Mutating a nanobody against a GAF domain-containing protein

The surface that the nanobody covers on this GAF domain-containing protein, from a Thiotrichaceae bacterium, is made of helical segments, a piece of strand and the loops between them. It mixes aliphatic side chains and a tryptophan with a lysine and several acidic residues. All structures and binding outcomes described here come from computation, not from measurement.

Target sequence: MLILQEITFLISNQASLQQVFKKSLEGIVKGVGFERAMLSLISPDRSHYSARLVLGERSSLLQDYFNFPINEEHDIFSKVLMEGSELLIEDISEAGWRQVTREDFLEKCGANSLIIASLRLGSKAIGFIYADNGVSHQPISAEQYRGFIQFVAQARLAIQVGAASRR

Starting nanobody: EVQLVESGGGLVQPGGSLRLSCAASGGTFSTYLWGWFRQAPGKEREFVAAIIERINLTAYADSVKGRFTISADNSKNTAYLQMNSLKPEDTAVYYCAKYSSSSGADWGQGTLVTVSS

Structure prediction before any mutation:
Amino acid sequence: MLILQEITFLISNQASLQQVFKKSLEGIVKGVGFERAMLSLISPDRSHYSARLVLGERSSLLQDYFNFPINEEHDIFSKVLMEGSELLIEDISEAGWRQVTREDFLEKCGANSLIIASLRLGSKAIGFIYADNGVSHQPISAEQYRGFIQFVAQARLAIQVGAASRR
Amino acid sequence: EVQLVESGGGLVQPGGSLRLSCAASGGTFSTYLWGWFRQAPGKEREFVAAIIERINLTAYADSVKGRFTISADNSKNTAYLQMNSLKPEDTAVYYCAKYSSSSGADWGQGTLVTVSS
């Protein structure tokens, strides 16, 4: 709650998107209680996406892992990014999920579950926000899900406000 | 409580076609992933196809690529498998699986597909 109020204040005072994104990740980890969170952004030439901010215990694994060319045919993260959606994976080791996720994700990142939501300006993909419960493999609760969506909604608003102030 | 009912199985000649359906009822309606699996007598269950309808992402086993097409309509809580150019090797019980936001996988009881001359 308090972190959400701080983000609302930052948006009202036209703080940088970087400040708002950083506060959003803090809200997701420290407020909602996810173990890790990450912001990924699409490159200026729109050929790649990579982790730009990470927070939480062992979040360097996310920083190291998320640096990929965009590949809508074989990369679920690229599909979420480009389609403008959100996705919850409750157990990446389940037979169905193994068939559509990156083969090395569990080994390299250590998380069994994750939630991801795209960031857009109009039809233009900008990036995504990601959260998980790390190597503890705690399930993502309904409360965590709702809290994640609230902070993503504030980050999305900041993008729209930032765009409107550029004439 | 979630219930999945597969339908559309039956006997077909090699080269023929069948369309399987999987209808879900009960539980939550927030479906993230549908999967089709099959199990031939004396063999382990194997992956056939999967779809994440929300992002239009599909995956297929190599043995069915180009012959089978998975689709889904999450608003109707239903998945489909169009099976063309069927071969005797496709003979199996076909199971659908549904993955939602509130639980792990839910499985149907299966529908038998027999490809025989």

Residues are numbered sequentially along each chain, without an antibody numbering scheme. At the start, all three of the nanobody's complementarity-determining regions (CDRs) touch the target, as do its framework residues Phe37 and Phe47. Each variant is made from and compared with the parent, the best design up to that point.

1. I52V+R54Q sends computed binding sharply down. In the parent's CDR2, Ile52 rests against target Trp97 and Val100, and Arg54 hydrogen-bonds to the backbone of target Glu86. The variant has no reliable predicted pose. Shortening either side chain could remove support, but their effects cannot be separated, and the starting design remains the parent.

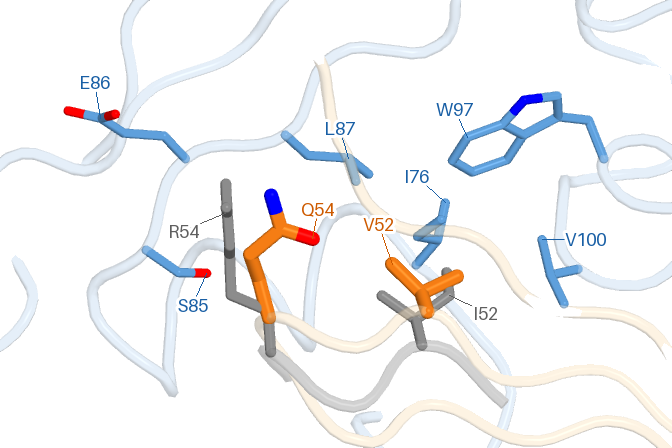
I52V+R54Q near target Glu86, Trp97 and Val100, with old side chains in gray, new ones in orange and target residues in blue. The close-ups each come from a single predicted structure, whose polar contacts are dashed; the text counts only contacts that most of the models share.

2. L57F outperforms the parent in silico. Leu57, in CDR2, lies against target Ile76 and Lys79. Phenylalanine keeps both and adds target His74, Asp75 and Val100, although the nanobody's Ile55 loses its packing against target Glu83. The broad, flat ring probably covers this patch more fully than leucine can. L57F is carried forward.

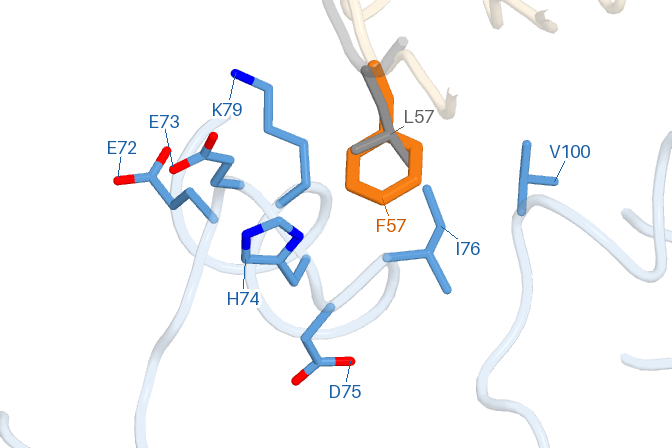
L57F beside target His74, Asp75, Ile76, Lys79 and Val100.

3. With Y99W, computed binding goes up. Tyr99, in CDR3, packs against target Glu94, Gly96 and Trp97 and hydrogen-bonds to the Gly96 backbone. Tryptophan keeps that packing, extends it to target Ala95 and hydrogen-bonds to Glu94 instead. Its larger ring system seems well suited to lying over small alanine and glycine residues while still offering a hydrogen-bond donor. This variant becomes the parent.

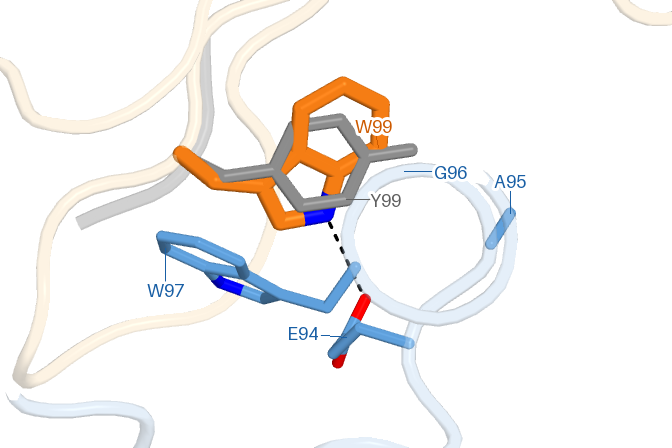
Y99W with target Glu94, Ala95, Gly96 and Trp97.

4. F57W underperforms badly in silico. Tryptophan retains the contacts of Phe57, reaches target Glu73 and forms a hydrogen bond to the backbone of target Val100. These additions do not explain the loss. The double ring may be too bulky to sit comfortably here, and a more extensive contact is not necessarily a better one. Phe57 stays.

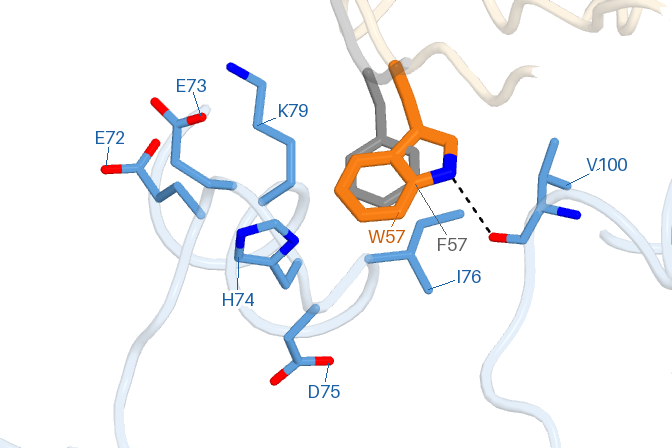
F57W among target Glu73, His74, Asp75, Ile76, Lys79 and Val100.

5. Computed binding goes down with I55W+S101R. In the parent, Ile55 of CDR2 only grazes target Ile76, Lys79, Val80, Glu83 and Ser85, whereas tryptophan packs against all of them and Leu87. In CDR3, Ser101 brushes target Glu90, while arginine lies against target Leu88 and Tyr145. The added packing does not account for the decline, and either large side chain could be responsible. Neither is kept.

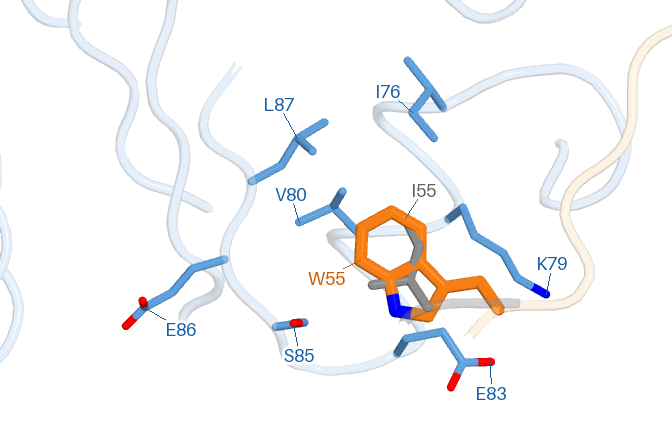
I55W next to target Ile76, Lys79, Val80, Glu83, Ser85 and Leu87.

6. F57Y leaves computed binding essentially unchanged. Tyrosine preserves the packing against target Asp75, Ile76, Lys79 and Val100, gives up His74, and hydrogen-bonds to the backbone of Asp75 and Ile76. The new bonds may just offset the lost contact and the cost of removing water from a hydroxyl group. The parent keeps phenylalanine.

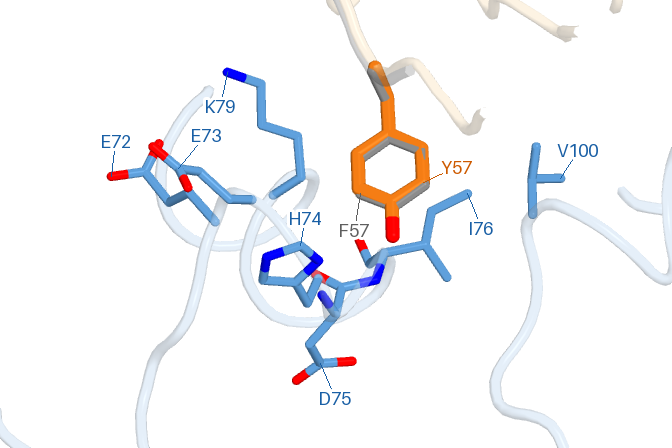
F57Y alongside target His74, Asp75, Ile76, Lys79 and Val100.

7. L33R causes a steep fall in computed binding. Leu33, in CDR1, packs against target Gly96, Trp97 and Val100, and with arginine in its place the complex cannot be modelled with confidence. A long, charged side chain is probably a poor match for this nonpolar patch, so leucine is retained.

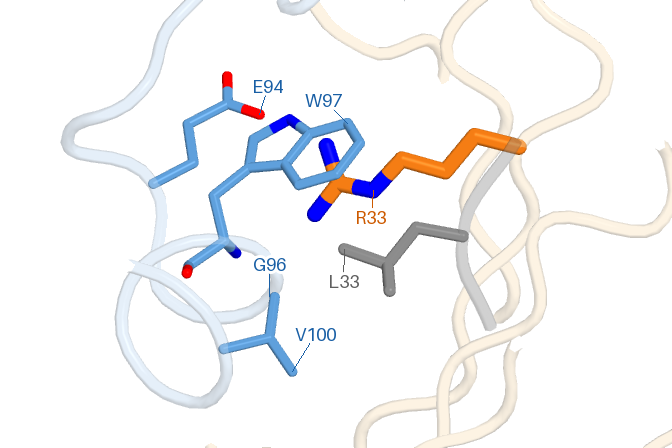
L33R near target Glu94, Gly96, Trp97 and Val100.

8. S30R+S100G outperforms its parent in silico. Position 30, in CDR1, makes no consistent contact with the target as serine or arginine. Ser100, in CDR3, makes none either, and glycine there only skims target Glu90. Direct contacts therefore do not explain the gain. Glycine might ease the CDR3 backbone beside Trp99, or arginine might complement the acidic target from a distance. Neither can be credited alone, and both are carried forward.

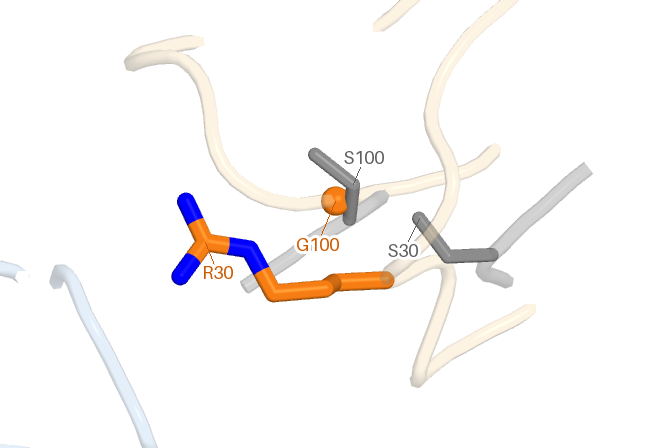
The nanobody mutations S30R+S100G, with no target residue close enough to be drawn.

9. A50Y drives computed binding far down. Ala50, in CDR2, makes only marginal contact with target Val100, and the tyrosine variant yields no dependable pose. A light contact need not mean spare room, and the ring probably crowds the surrounding interface. Alanine stays.

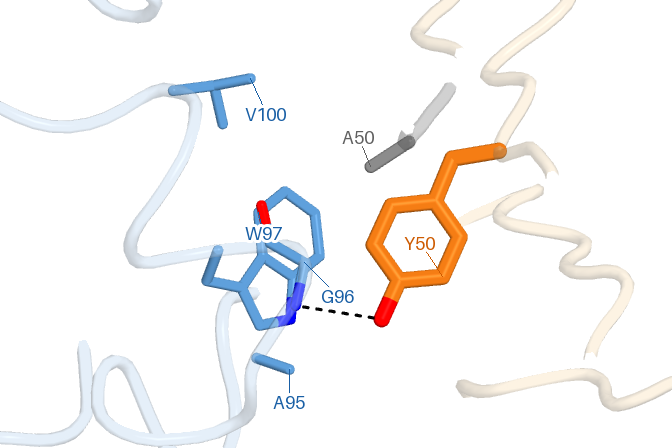
A50Y with target Ala95, Gly96, Trp97 and Val100.

10. L33S+S101T falls far short of the parent in silico. The parent's Leu33 covers target Gly96, Trp97 and Val100, while its Ser101 hardly meets target Glu90. No convincing complex emerges for the variant. Replacing leucine with a small polar residue is the likelier cause, although S101T may contribute. The pair is discarded.

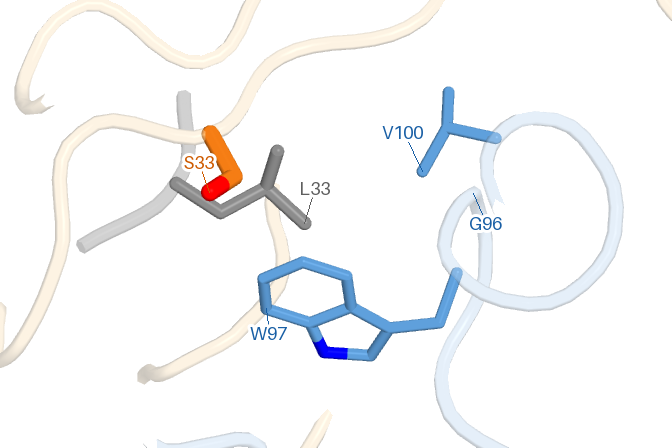
L33S facing target Gly96, Trp97 and Val100.

11. For L33I+S101G, computed binding drops steeply. Ile33 still packs against target Gly96 and Trp97 but loses Val100, and Gly101 grazes target Glu90 just as serine does. Isoleucine matches leucine in size but branches closer to the backbone, so its shape may fit less well. The glycine could also matter, and the parent stands.

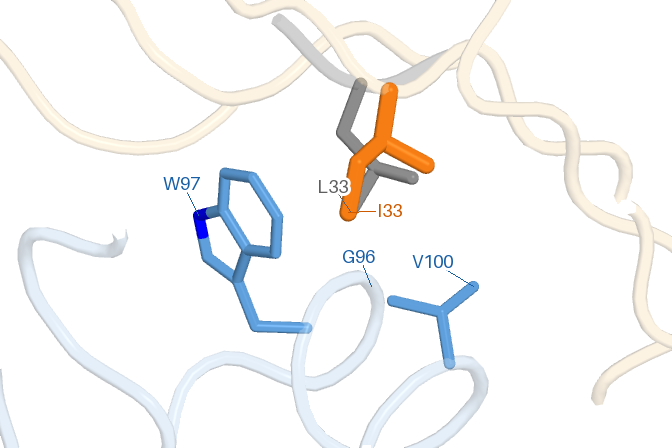
L33I beside target Gly96, Trp97 and Val100.

12. L33I+N56G underperforms by a wide margin in silico. Here Ile33 keeps all of leucine's partners, including target Val100, but the nanobody's Trp99 no longer packs against target Trp97. In CDR2, Gly56 loses the faint contact that asparagine makes with target Lys79. Losing Val100 thus cannot be a general explanation for the isoleucine variants, and a disturbance of neighboring packing is possible. Neither mutation is adopted.

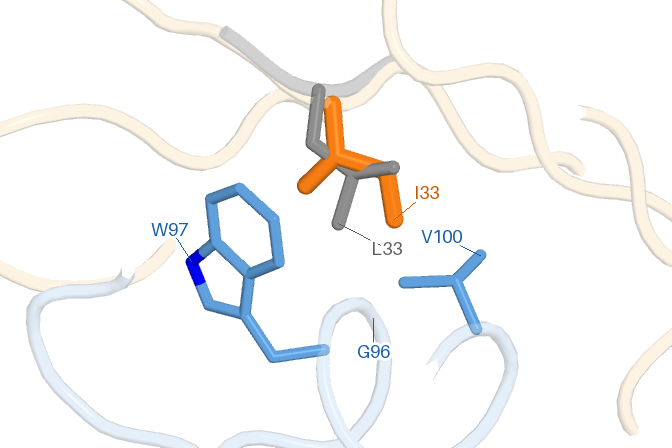
L33I, from the variant with N56G, near target Gly96, Trp97 and Val100.

13. I52T+S101G lowers computed binding. In this parent, Ile52 spans target Ile76, Leu87, Trp97 and Val100, whereas the smaller, more polar threonine holds only Val100. Position 101 keeps its glancing contact with target Glu90. Lost hydrophobic packing is a plausible cause and would also fit variant 1, though neither variant changes position 52 alone. The parent is unchanged.

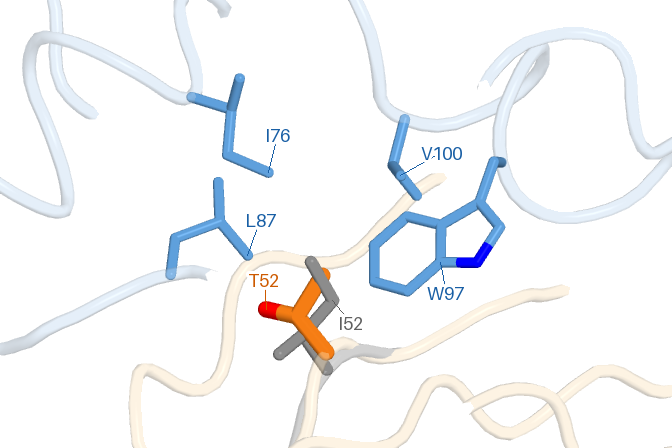
I52T with target Ile76, Leu87, Trp97 and Val100.

14. G100D underperforms the parent in silico. The nanobody's Gly100 just reaches target Glu90, while aspartate has no persistent target contact. Aspartate may be repelled by that glutamate, or may restrict a loop that benefits from glycine's flexibility. The second idea would also fit variant 8, but neither is established. Glycine remains.

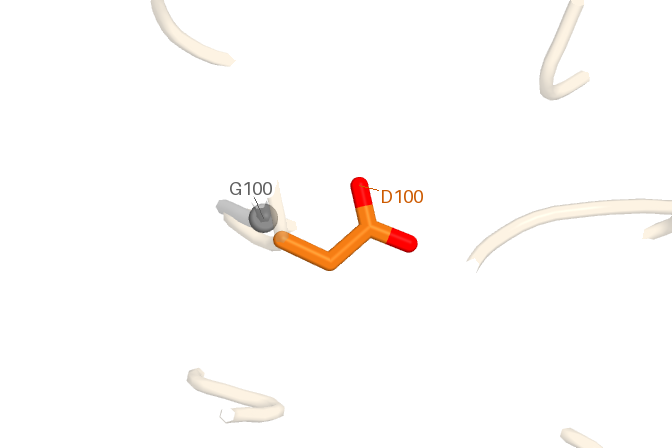
The nanobody mutation G100D, with no target residue near enough to be shown.

15. Computed binding goes down heavily with L33I+T58Q. Ile33 contacts target Gly96 and Trp97 but not Val100, and position 58 in CDR2 only brushes target Glu73 as either threonine or glutamine. The pair is dropped. L33I is never tested alone, but large losses with three different partner mutations suggest that leucine's shape matters as well as its hydrophobicity.

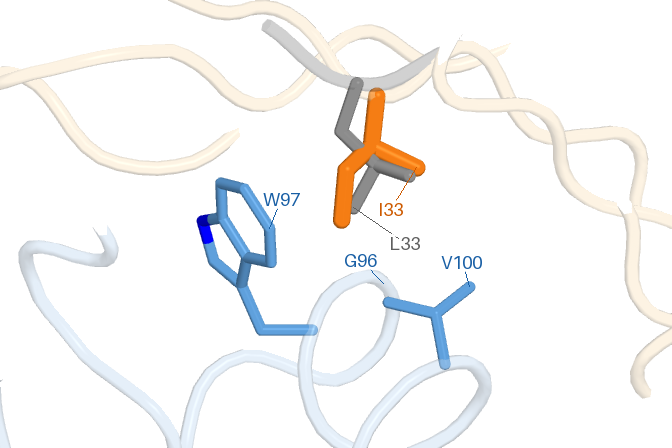
L33I, from the variant with T58Q, next to target Gly96, Trp97 and Val100.

16. F57L, a return to the starting residue, underperforms severely in silico. Leucine touches target Ile76, Lys79 and Val100 but gives up His74 and Asp75. Elsewhere in CDR2, Ile52 loses target Val100, Ile55 gains target Val80, and Asn56 forms a backbone hydrogen bond to target Lys79. These gains apparently do not replace the ring's coverage, in agreement with variant 2. Phe57 is kept.

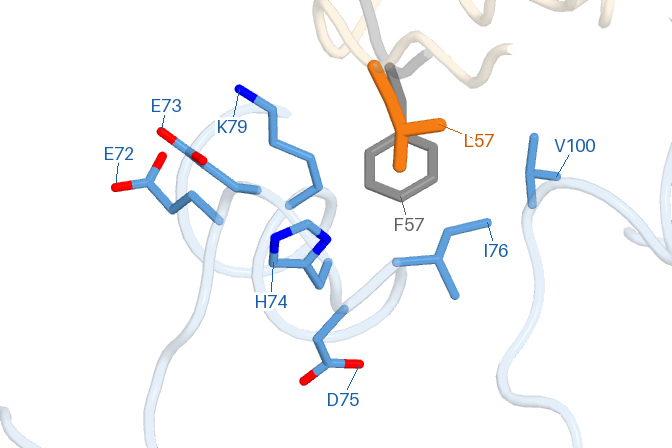
F57L among target His74, Asp75, Ile76, Lys79 and Val100.

17. L33R, now in the parent carrying Arg30 and Gly100, sends computed binding far down. Leucine's packing against target Gly96, Trp97 and Val100 gives way to a complex with no trustworthy pose, as in variant 7. The charge or length of arginine seems unsuitable in both backgrounds, and Leu33 stays.

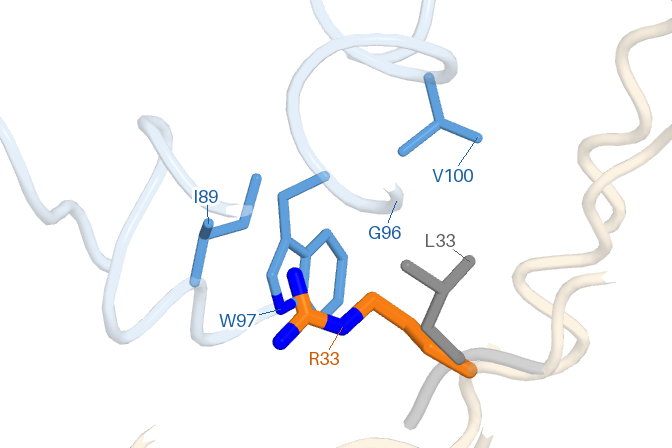
The L33R variant laid onto the parent's pose, with target Ile89, Gly96, Trp97 and Val100.

18. G104N performs about as well as the parent in silico. Glycine and asparagine at this CDR3 position both make only slight contact with target Glu94. The site appears peripheral enough to accept a modest polar side chain without benefit, and the mutation is not carried forward.

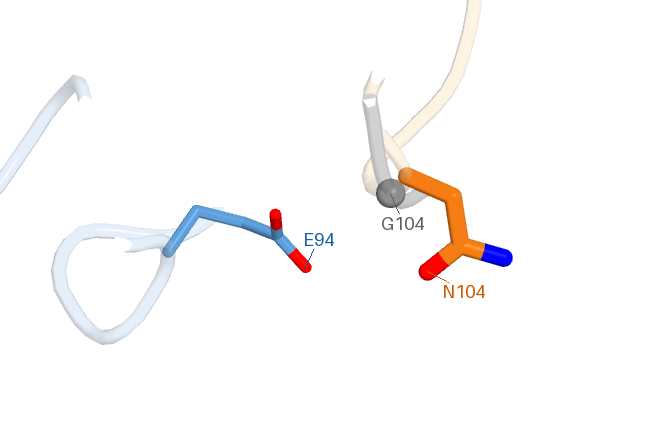
G104N near target Glu94.

The best design overall is variant 8, which carries S30R+L57F+Y99W+S100G. Its computed binding is far above that of the starting nanobody, and its interface is predicted with confidence.

Final nanobody: EVQLVESGGGLVQPGGSLRLSCAASGGTFRTYLWGWFRQAPGKEREFVAAIIERINFTAYADSVKGRFTISADNSKNTAYLQMNSLKPEDTAVYYCAKWGSSSGADWGQGTLVTVSS

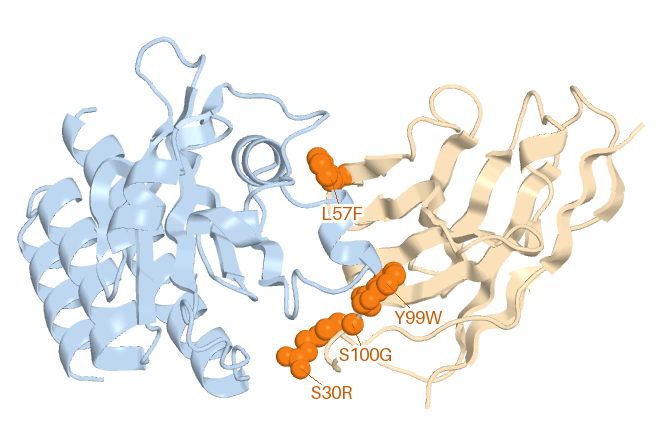
The whole final complex, with the target in pale blue, the nanobody in pale orange and the side chains that differ from the start as orange spheres.

On this target, the predictions favor closely fitted nonpolar packing around Gly96, Trp97 and Val100. The nanobody supplies it with leucine at position 33 and with isoleucine at 52, which also reaches target Ile76 and Leu87. Tryptophan is preferred to tyrosine at nanobody position 99, where it lies over target Gly96 and Trp97 and hydrogen-bonds to Glu94. The patch formed by target His74, Asp75, Ile76, Lys79 and Val100 favors a single aromatic ring at nanobody position 57, either phenylalanine or tyrosine.

Around these positions, the nanobody's Tyr32, Phe37, Phe47 and Ile55 pack against target Trp97, Ala95, Gln99 and Lys79, respectively. Arg30 and Gly100 in the nanobody are favored as a pair, although they make little or no direct contact.

The predictions argue against arginine at nanobody position 33, tyrosine at 50, leucine or tryptophan at 57, and aspartate at 100. Less certainly, because the evidence comes from paired mutations, they also disfavor serine or isoleucine at 33, smaller residues at 52, and added bulk at 55 and 101 together. Throughout, side-chain fit appears to be a better guide to computed binding than the sheer extent of contact.